Q: What is the starting design, and how does it sit on its target?

A: It is a 126-residue nanobody against nicotinamide-nucleotide amidase from Actinomycetes, possibly just one domain of the enzyme. Every structure and outcome here is a computational prediction, and none comes from an assay.

Target: MSAVYRGGVVVYATDLKAELAGVPEDLLAAVGPVHPDTAAALATGVRMRLGADYGLATTGVAGPDPQAGVSAGTVYVAAAGARSVQVRKLQLNGDRETIRRASVQAVLELGAALVAEELD

Starting nanobody: QVQLVESGGGLVQAGGSLRLSCAASGRTDSIITIGWFRQAQGKEREFVATIFARITLTYYTNSVKGRFTISRDDATNTVYLQMNSLKPEDTAIYYCAASVNIDYISVNNKRGYDYWGQGTQVTVSS

A model of the two together, with the target as the first chain:
Amino acid sequence: MSAVYRGGVVVYATDLKAELAGVPEDLLAAVGPVHPDTAAALATGVRMRLGADYGLATTGVAGPDPQAGVSAGTVYVAAAGARSVQVRKLQLNGDRETIRRASVQAVLELGAALVAEELD
Amino acid sequence: QVQLVESGGGLVQAGGSLRLSCAASGRTDSIITIGWFRQAQGKEREFVATIFARITLTYYTNSVKGRFTISRDDATNTVYLQMNSLKPEDTAIYYCAASVNIDYISVNNKRGYDYWGQGTQVTVSS
């Protein structure tokens, strides 16, 4: 499960079963749920739909099996603010819980970095 | 390899409009974002606007919001920057930039862009 904080909505997503508020269906058809475009659209959509200052999102494959041609441990994390969106691709190891926990840590760190950048 | 060619710059009076074009060629299917940056004399290159190649997601620096509009024409692989209500402080060389990096996106950071055009001068007189 992914979580998005700080003036946003908590977006529930599983590895391949992403029912994503605000993400265009044509984007998901073209590139799938595990893609940097999808991660950027998720974070931006969460931010915009709830009128938040920042939106955070993760999307990836926690495993153990690959899904939709994407290997387990591949995760995109994204943070969106008023003037920018940032996305990072992660290659994580471990079981499903380890990958989920690392993804949450990474998206929180990305969000903190974006907040610091936008305050400058 | 991606090549970018800007056009549409020129001299315009304050309050006027210009439309910049950025024609992309080469491996254009690899492009994630196309953005505009500008550099006034004596200053660092700064972010203006960006658009994603596959989705209608755009970002603007605050000083141009409401005045500038970025758009794209997929048939011609061209991105446009419509600049309205121009001010003398908009005077700069405008650069088009493209990112192809699937591992890292930062739309307002020049270091997130892999390919750059040669620039087109925009001069706004009072």

Residues are numbered sequentially along each chain, without an antibody scheme. The nanobody's CDR2 meets a helical face: Phe52, Ile55 and Leu57 cover the target's Leu27, Ala40 and Thr44, Arg54 forms a salt bridge with its Asp37, and Tyr59 hydrogen-bonds to its Thr44. CDR3 runs alongside a strand, with Asp103, Ile105 and Val107 making backbone hydrogen bonds to the target's Lys89, Val87 and Val85.

Q: What verdict would you give the swap I55P for binding the target?

A: Favourable; predicted binding goes up. Proline keeps isoleucine's contacts with the target's Leu27 and Asp37, and the neighbouring Arg54 now also rests against Asp37. Its ring restricts the backbone, which may steady CDR2 in a suitable shape. This mutant becomes the running best.

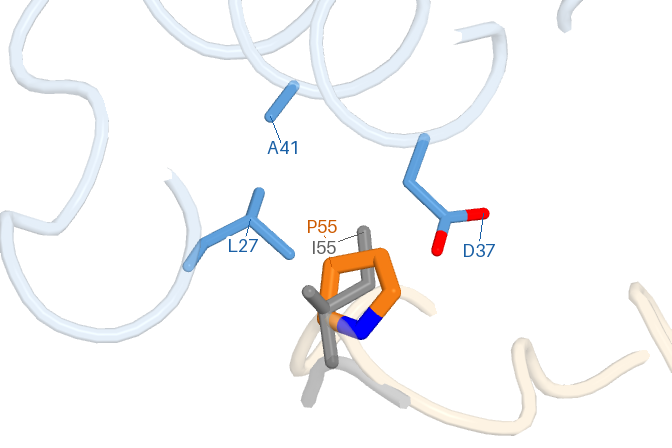
I55P beside the target's Leu27, Asp37 and Ala41, with the old side chain gray, the new one orange and target residues blue. Here and below, any dashes link polar atoms that lie close in one sampled model; the text goes by what most predictions agree on, which may be fewer bonds.

Q: Does the Y59N mutant retain less affinity than the running best?

A: Yes, far less is predicted, and it has no reliable placement on the target. Tyr59 hydrogen-bonds to the target's Thr44 while lying across Arg83, Ser84 and Val85. Asparagine can form hydrogen bonds too, but is probably too short to span that gap.

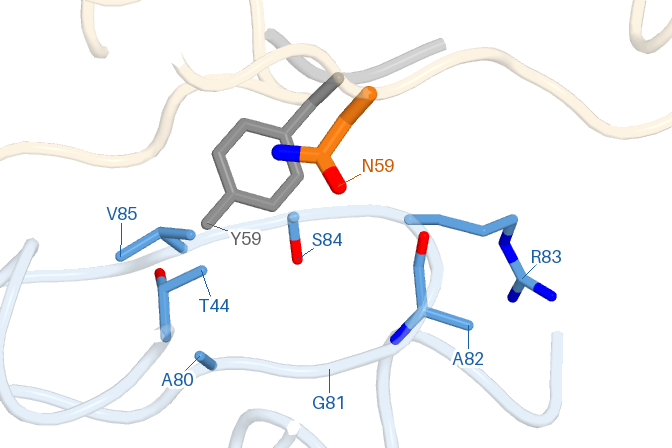
Y59N with the target's Thr44 and the stretch from Ala80 to Val85.

Q: If we bring in R54D and L57F, does the binder hold on any differently?

A: Yes, it is predicted to lose hold badly, with no dependable pose. Aspartate puts a negative charge where Arg54 paired with the target's Asp37. Phenylalanine adds bulk where Leu57 fitted against the target's Ala40, Ala41 and Thr44. Either could be responsible.

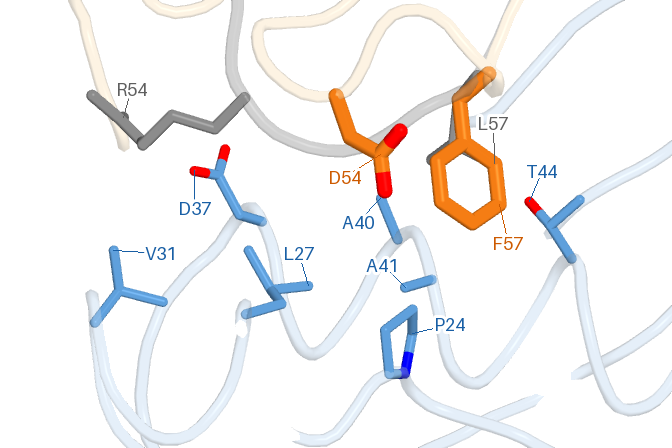
R54D and L57F laid onto the earlier pose, near the target's Val31, Asp37, Ala40 and Thr44.

Q: Should I expect Y59L with D103M to leave binding intact, or change it?

A: Expect a large change for the worse; no convincing complex emerges. Leucine cannot make Tyr59's hydrogen bond to the target's Thr44, and methionine cannot make Asp103's salt bridge to its Lys89. This mutant does not separate the two effects.

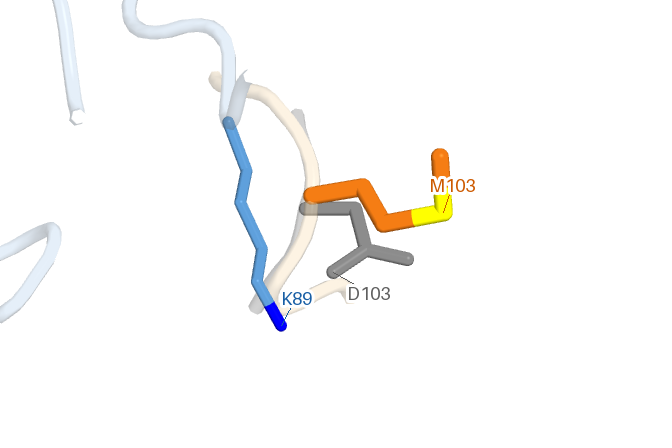
D103M laid onto the earlier pose, beside the target's Lys89.

Q: Does L57G retain, exceed or fall short of the running best's binding?

A: It is predicted to fall far short, and its position is uncertain. Glycine removes the side chain that covered the target's Ala40, Ala41 and Thr44. That likely leaves a hollow against the helix, and may loosen CDR2 as well.

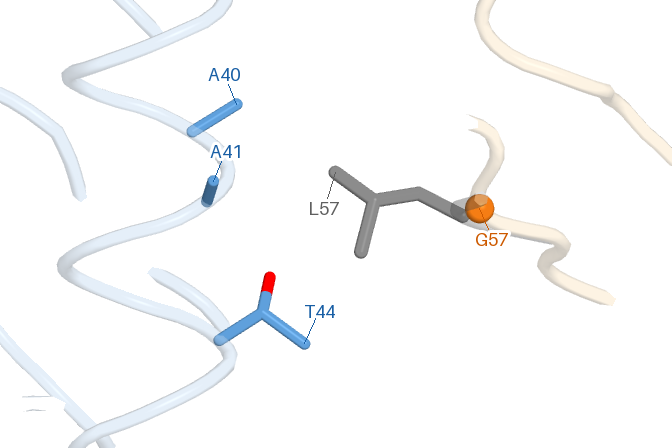
L57G laid onto the earlier pose, facing the target's Ala40, Ala41 and Thr44.

Q: What is the verdict on I105L with N108L?

A: Very unfavourable; predicted binding drops, with no trustworthy pose. Ile105 touches the target's Pro36 and pairs with its Val87, and leucine lacks the branching near the backbone that suits strands. At 108, leucine gives up the polar side chain of an asparagine hydrogen-bonded to the target's Ser84. Both may contribute.

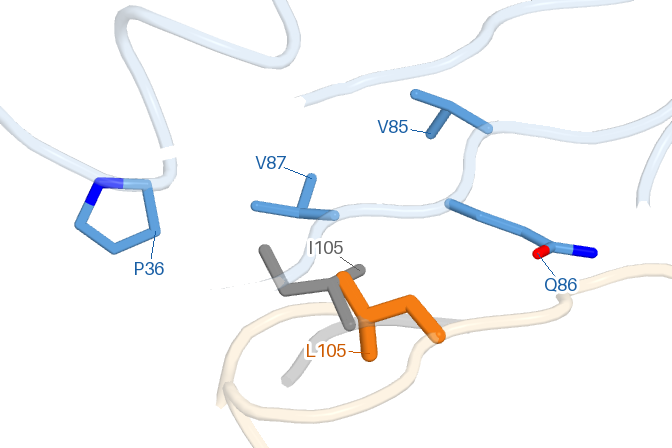
I105L near the target's Pro36, Val85, Gln86 and Val87.

Q: Does the mutant with Y59H, D103N and Y104K retain less affinity?

A: Yes, much less in the prediction, which cannot place it firmly. Histidine has less reach than Tyr59 toward the target's Thr44, and asparagine removes the charge facing its Lys89. Lysine replaces a ring lying against the target's Arg88 with a like charge. The blame cannot be divided.

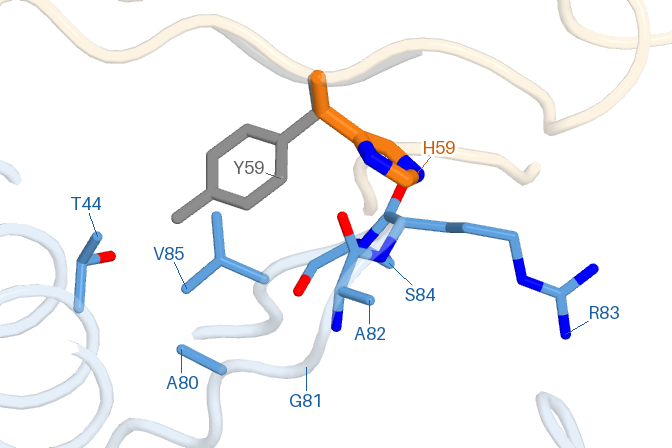
Y59H laid onto the earlier pose, with the target's Thr44 and Ala80 through Val85.

Q: With I102W, D103W and V107F, does the binder hold on differently?

A: Yes, its modelled hold weakens sharply and no clear pose remains. Ile102 only grazes the target's Pro36, Tyr76 and Lys89, but Asp103 and Val107 pair with its strand at Lys89 and Val85. Three large rings may crowd that pairing, and the salt bridge to Lys89 is forfeited.

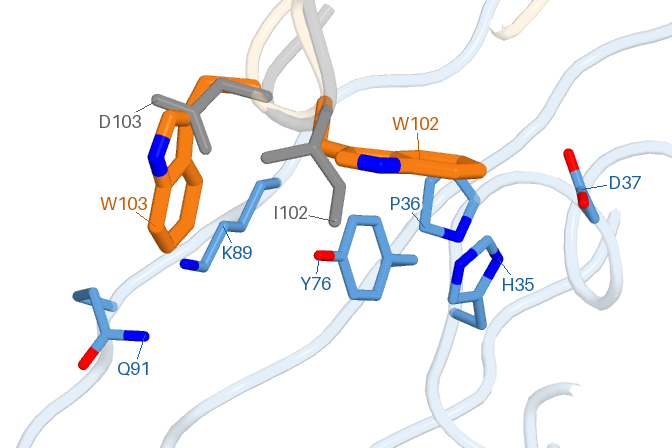
I102W and D103W laid onto the earlier pose, near the target's Pro36, Tyr76 and Lys89.

Q: Should I expect Y59L alone to leave binding intact?

A: No, expect it to be much worse, without a credible pose. So this swap suffices to spoil the prediction even with Asp103 in place. Since neither leucine nor asparagine substitutes, the site seems to need both tyrosine's ring across the target's Arg83 to Val85 and its hydroxyl reaching Thr44.

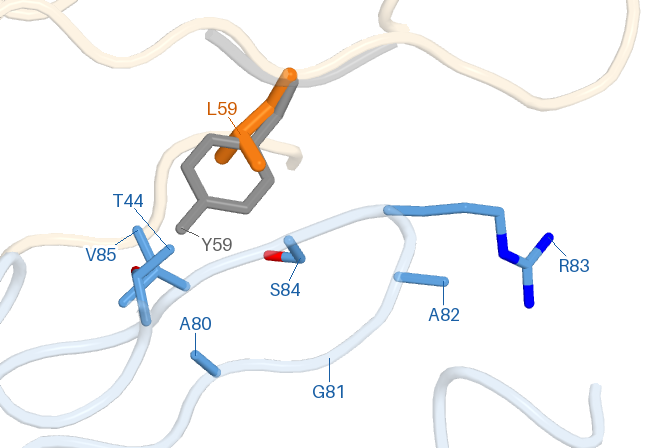
Y59L laid onto the earlier pose, with the target's Thr44 and Ala80 through Val85.

Q: Does I105Y retain, exceed or fall short of the running best?

A: Its computed binding falls well short, and its placement is unreliable. Ile105 fits against the target's Pro36 and Val87. A long, polar-tipped ring may not fit there without pushing apart the paired backbones.

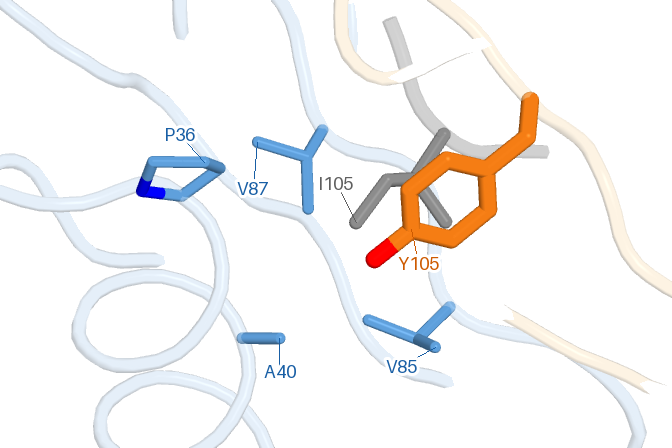
I105Y with the target's Pro36, Ala40, Val85 and Val87.

Q: And your verdict on I105F?

A: Strongly unfavourable; predicted binding goes down, again with no settled pose. Phenylalanine lacks tyrosine's hydroxyl, so polarity alone cannot explain the previous loss. Shape and bulk beside the target's Pro36 and Val87 are the likelier problem.

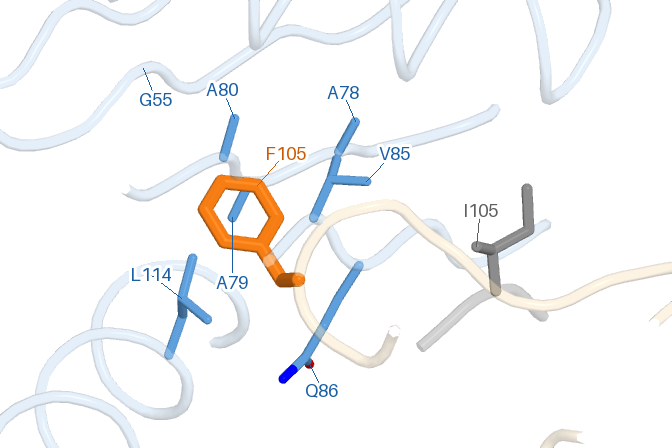
I105F laid onto the earlier pose, with target residues including Ala78, Ala80, Val85 and Gln86.

Q: Does V107L retain less affinity than the running best?

A: Yes, far less is expected, and the complex is poorly defined. Val107 lies against the target's Ser84 and Val85 and shares a backbone hydrogen bond with the latter. Leucine is also hydrophobic but longer, which suggests a tight fit here.

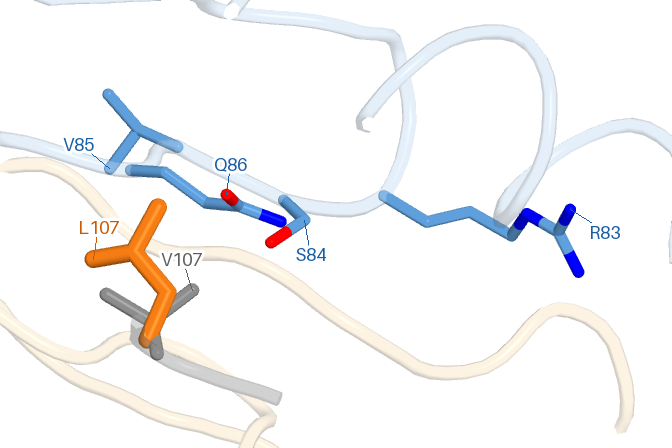
V107L beside the target's Arg83, Ser84, Val85 and Gln86.

Q: If we bring in P55K and S106N, does the hold change?

A: Yes, the predicted hold is much weaker. Lys55 makes no lasting contact where proline met the target's Leu27 and Asp37, though the binder's Thr56 now reaches Leu27. Asn106 rests on the target's Gln86, which serine only brushed. Elsewhere, Arg54 loses its close fit against Asp37, and Asn108 its hydrogen bond to the target's Ser84. The lost contacts cast suspicion on lysine, without isolating it.

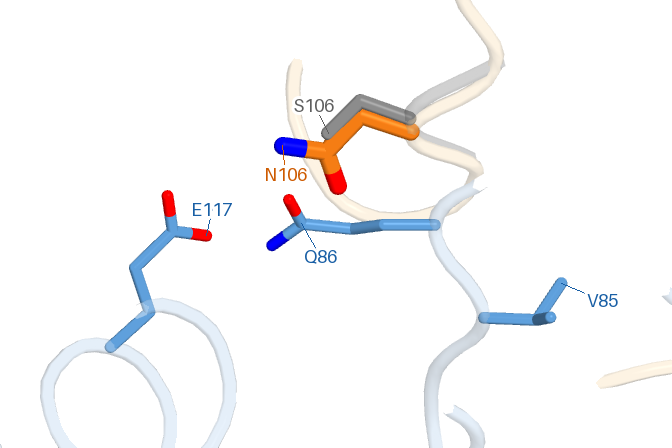
S106N near the target's Val85, Gln86 and Glu117.

Q: Should I expect I32L with D103E to leave binding intact, or change it?

A: Expect a change for the better, though the contacts do not explain it. In CDR1, Leu32 skims the target's His35, Pro36 and Asp37, where isoleucine skimmed only Asp37. Glu103 keeps the backbone bond and contact with the target's Lys89 but loses the salt bridge, and Ile105 no longer rests on Pro36. Both swaps pass into the running best.

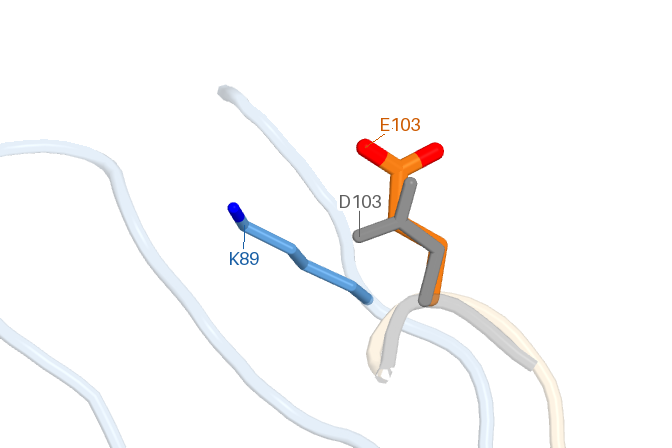
D103E beside the target's Lys89.

Q: Does L57Y with I105L retain, exceed or fall short of that design?

A: It is predicted to fall far short, with no secure pose. Tyrosine may overfill Leu57's place against the target's Ala40 and Thr44, while leucine alters Ile105's fit to its Val87. Each echoes an earlier losing combination, but neither is tested alone.

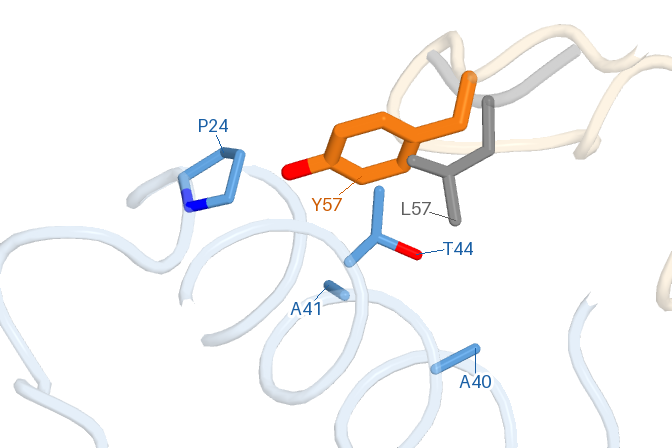
L57Y with the target's Pro24, Ala40, Ala41 and Thr44.

Q: What verdict would you give P55V, I105V and V107I together?

A: Very unfavourable; predicted binding falls and the pose is in doubt. Valine gives up proline's rigidity beside the target's Leu27 and Asp37. Position 105 shrinks against its Val87, and 107 grows against its Ser84 and Val85. The swaps are conservative in chemistry, so shape probably matters, though the culprit is unknown.

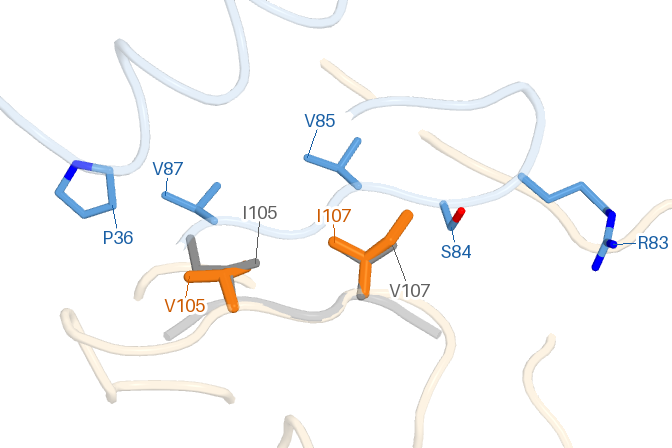
I105V and V107I near the target's Pro36, Ser84, Val85 and Val87.

Q: Does the mutant with I102E, S106N and N108S retain less affinity?

A: No, it is predicted to hold more. Asn106 keeps serine's contact with the target's Gln86 and adds hydrogen bonds to Ser84 and Glu117. The smaller Ser108 still hydrogen-bonds to Ser84, and Glu102 touches the target's Pro36 as isoleucine did. The new bonds are a plausible cause, although the swaps come together. All three are carried forward.

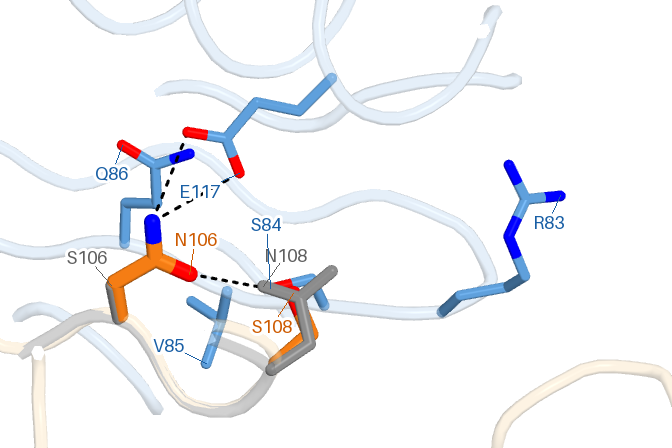
S106N and N108S with the target's Ser84, Gln86 and Glu117.

Q: Which design is best overall?

A: That last mutant, carrying I32L, I55P, I102E, D103E, S106N and N108S. Its predicted binding is far better than the starting design's, and its interface is modelled with confidence.

Final nanobody: QVQLVESGGGLVQAGGSLRLSCAASGRTDSILTIGWFRQAQGKEREFVATIFARPTLTYYTNSVKGRFTISRDDATNTVYLQMNSLKPEDTAIYYCAASVNEEYINVSNKRGYDYWGQGTQVTVSS

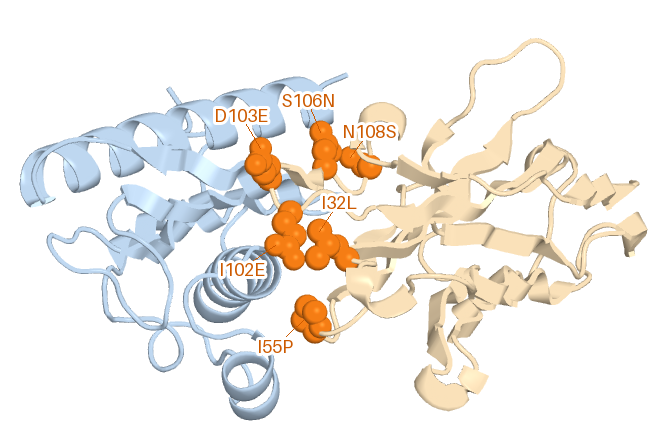
The final complex, with the target pale blue, the binder pale orange and side chains that differ from the start as orange spheres.

Q: What does this target want from a binder?

A: Against the helices, the predictions favour a close-fitting CDR2: proline at 55 by the target's Leu27, a medium hydrophobic side chain like Leu57 over its Ala40, and Tyr59 linking its Thr44 to Arg83 through Val85. The best design also keeps Phe52 against the target's Ala40 and Val85, and positive Arg54 against its Asp37.

Along the strand, they favour backbone pairing from binder positions 103, 105 and 107, with isoleucine at 105 and valine at 107. Small polar side chains at 106 and 108 suit the target's Ser84 and Glu117, while the salt bridge to its Lys89 appears dispensable.

They argue against shortening Tyr59, stripping Leu57 to glycine, putting aromatic rings at 105 or lengthening Val107. At these closely fitted positions, even a chemically similar residue can cost much of the predicted binding.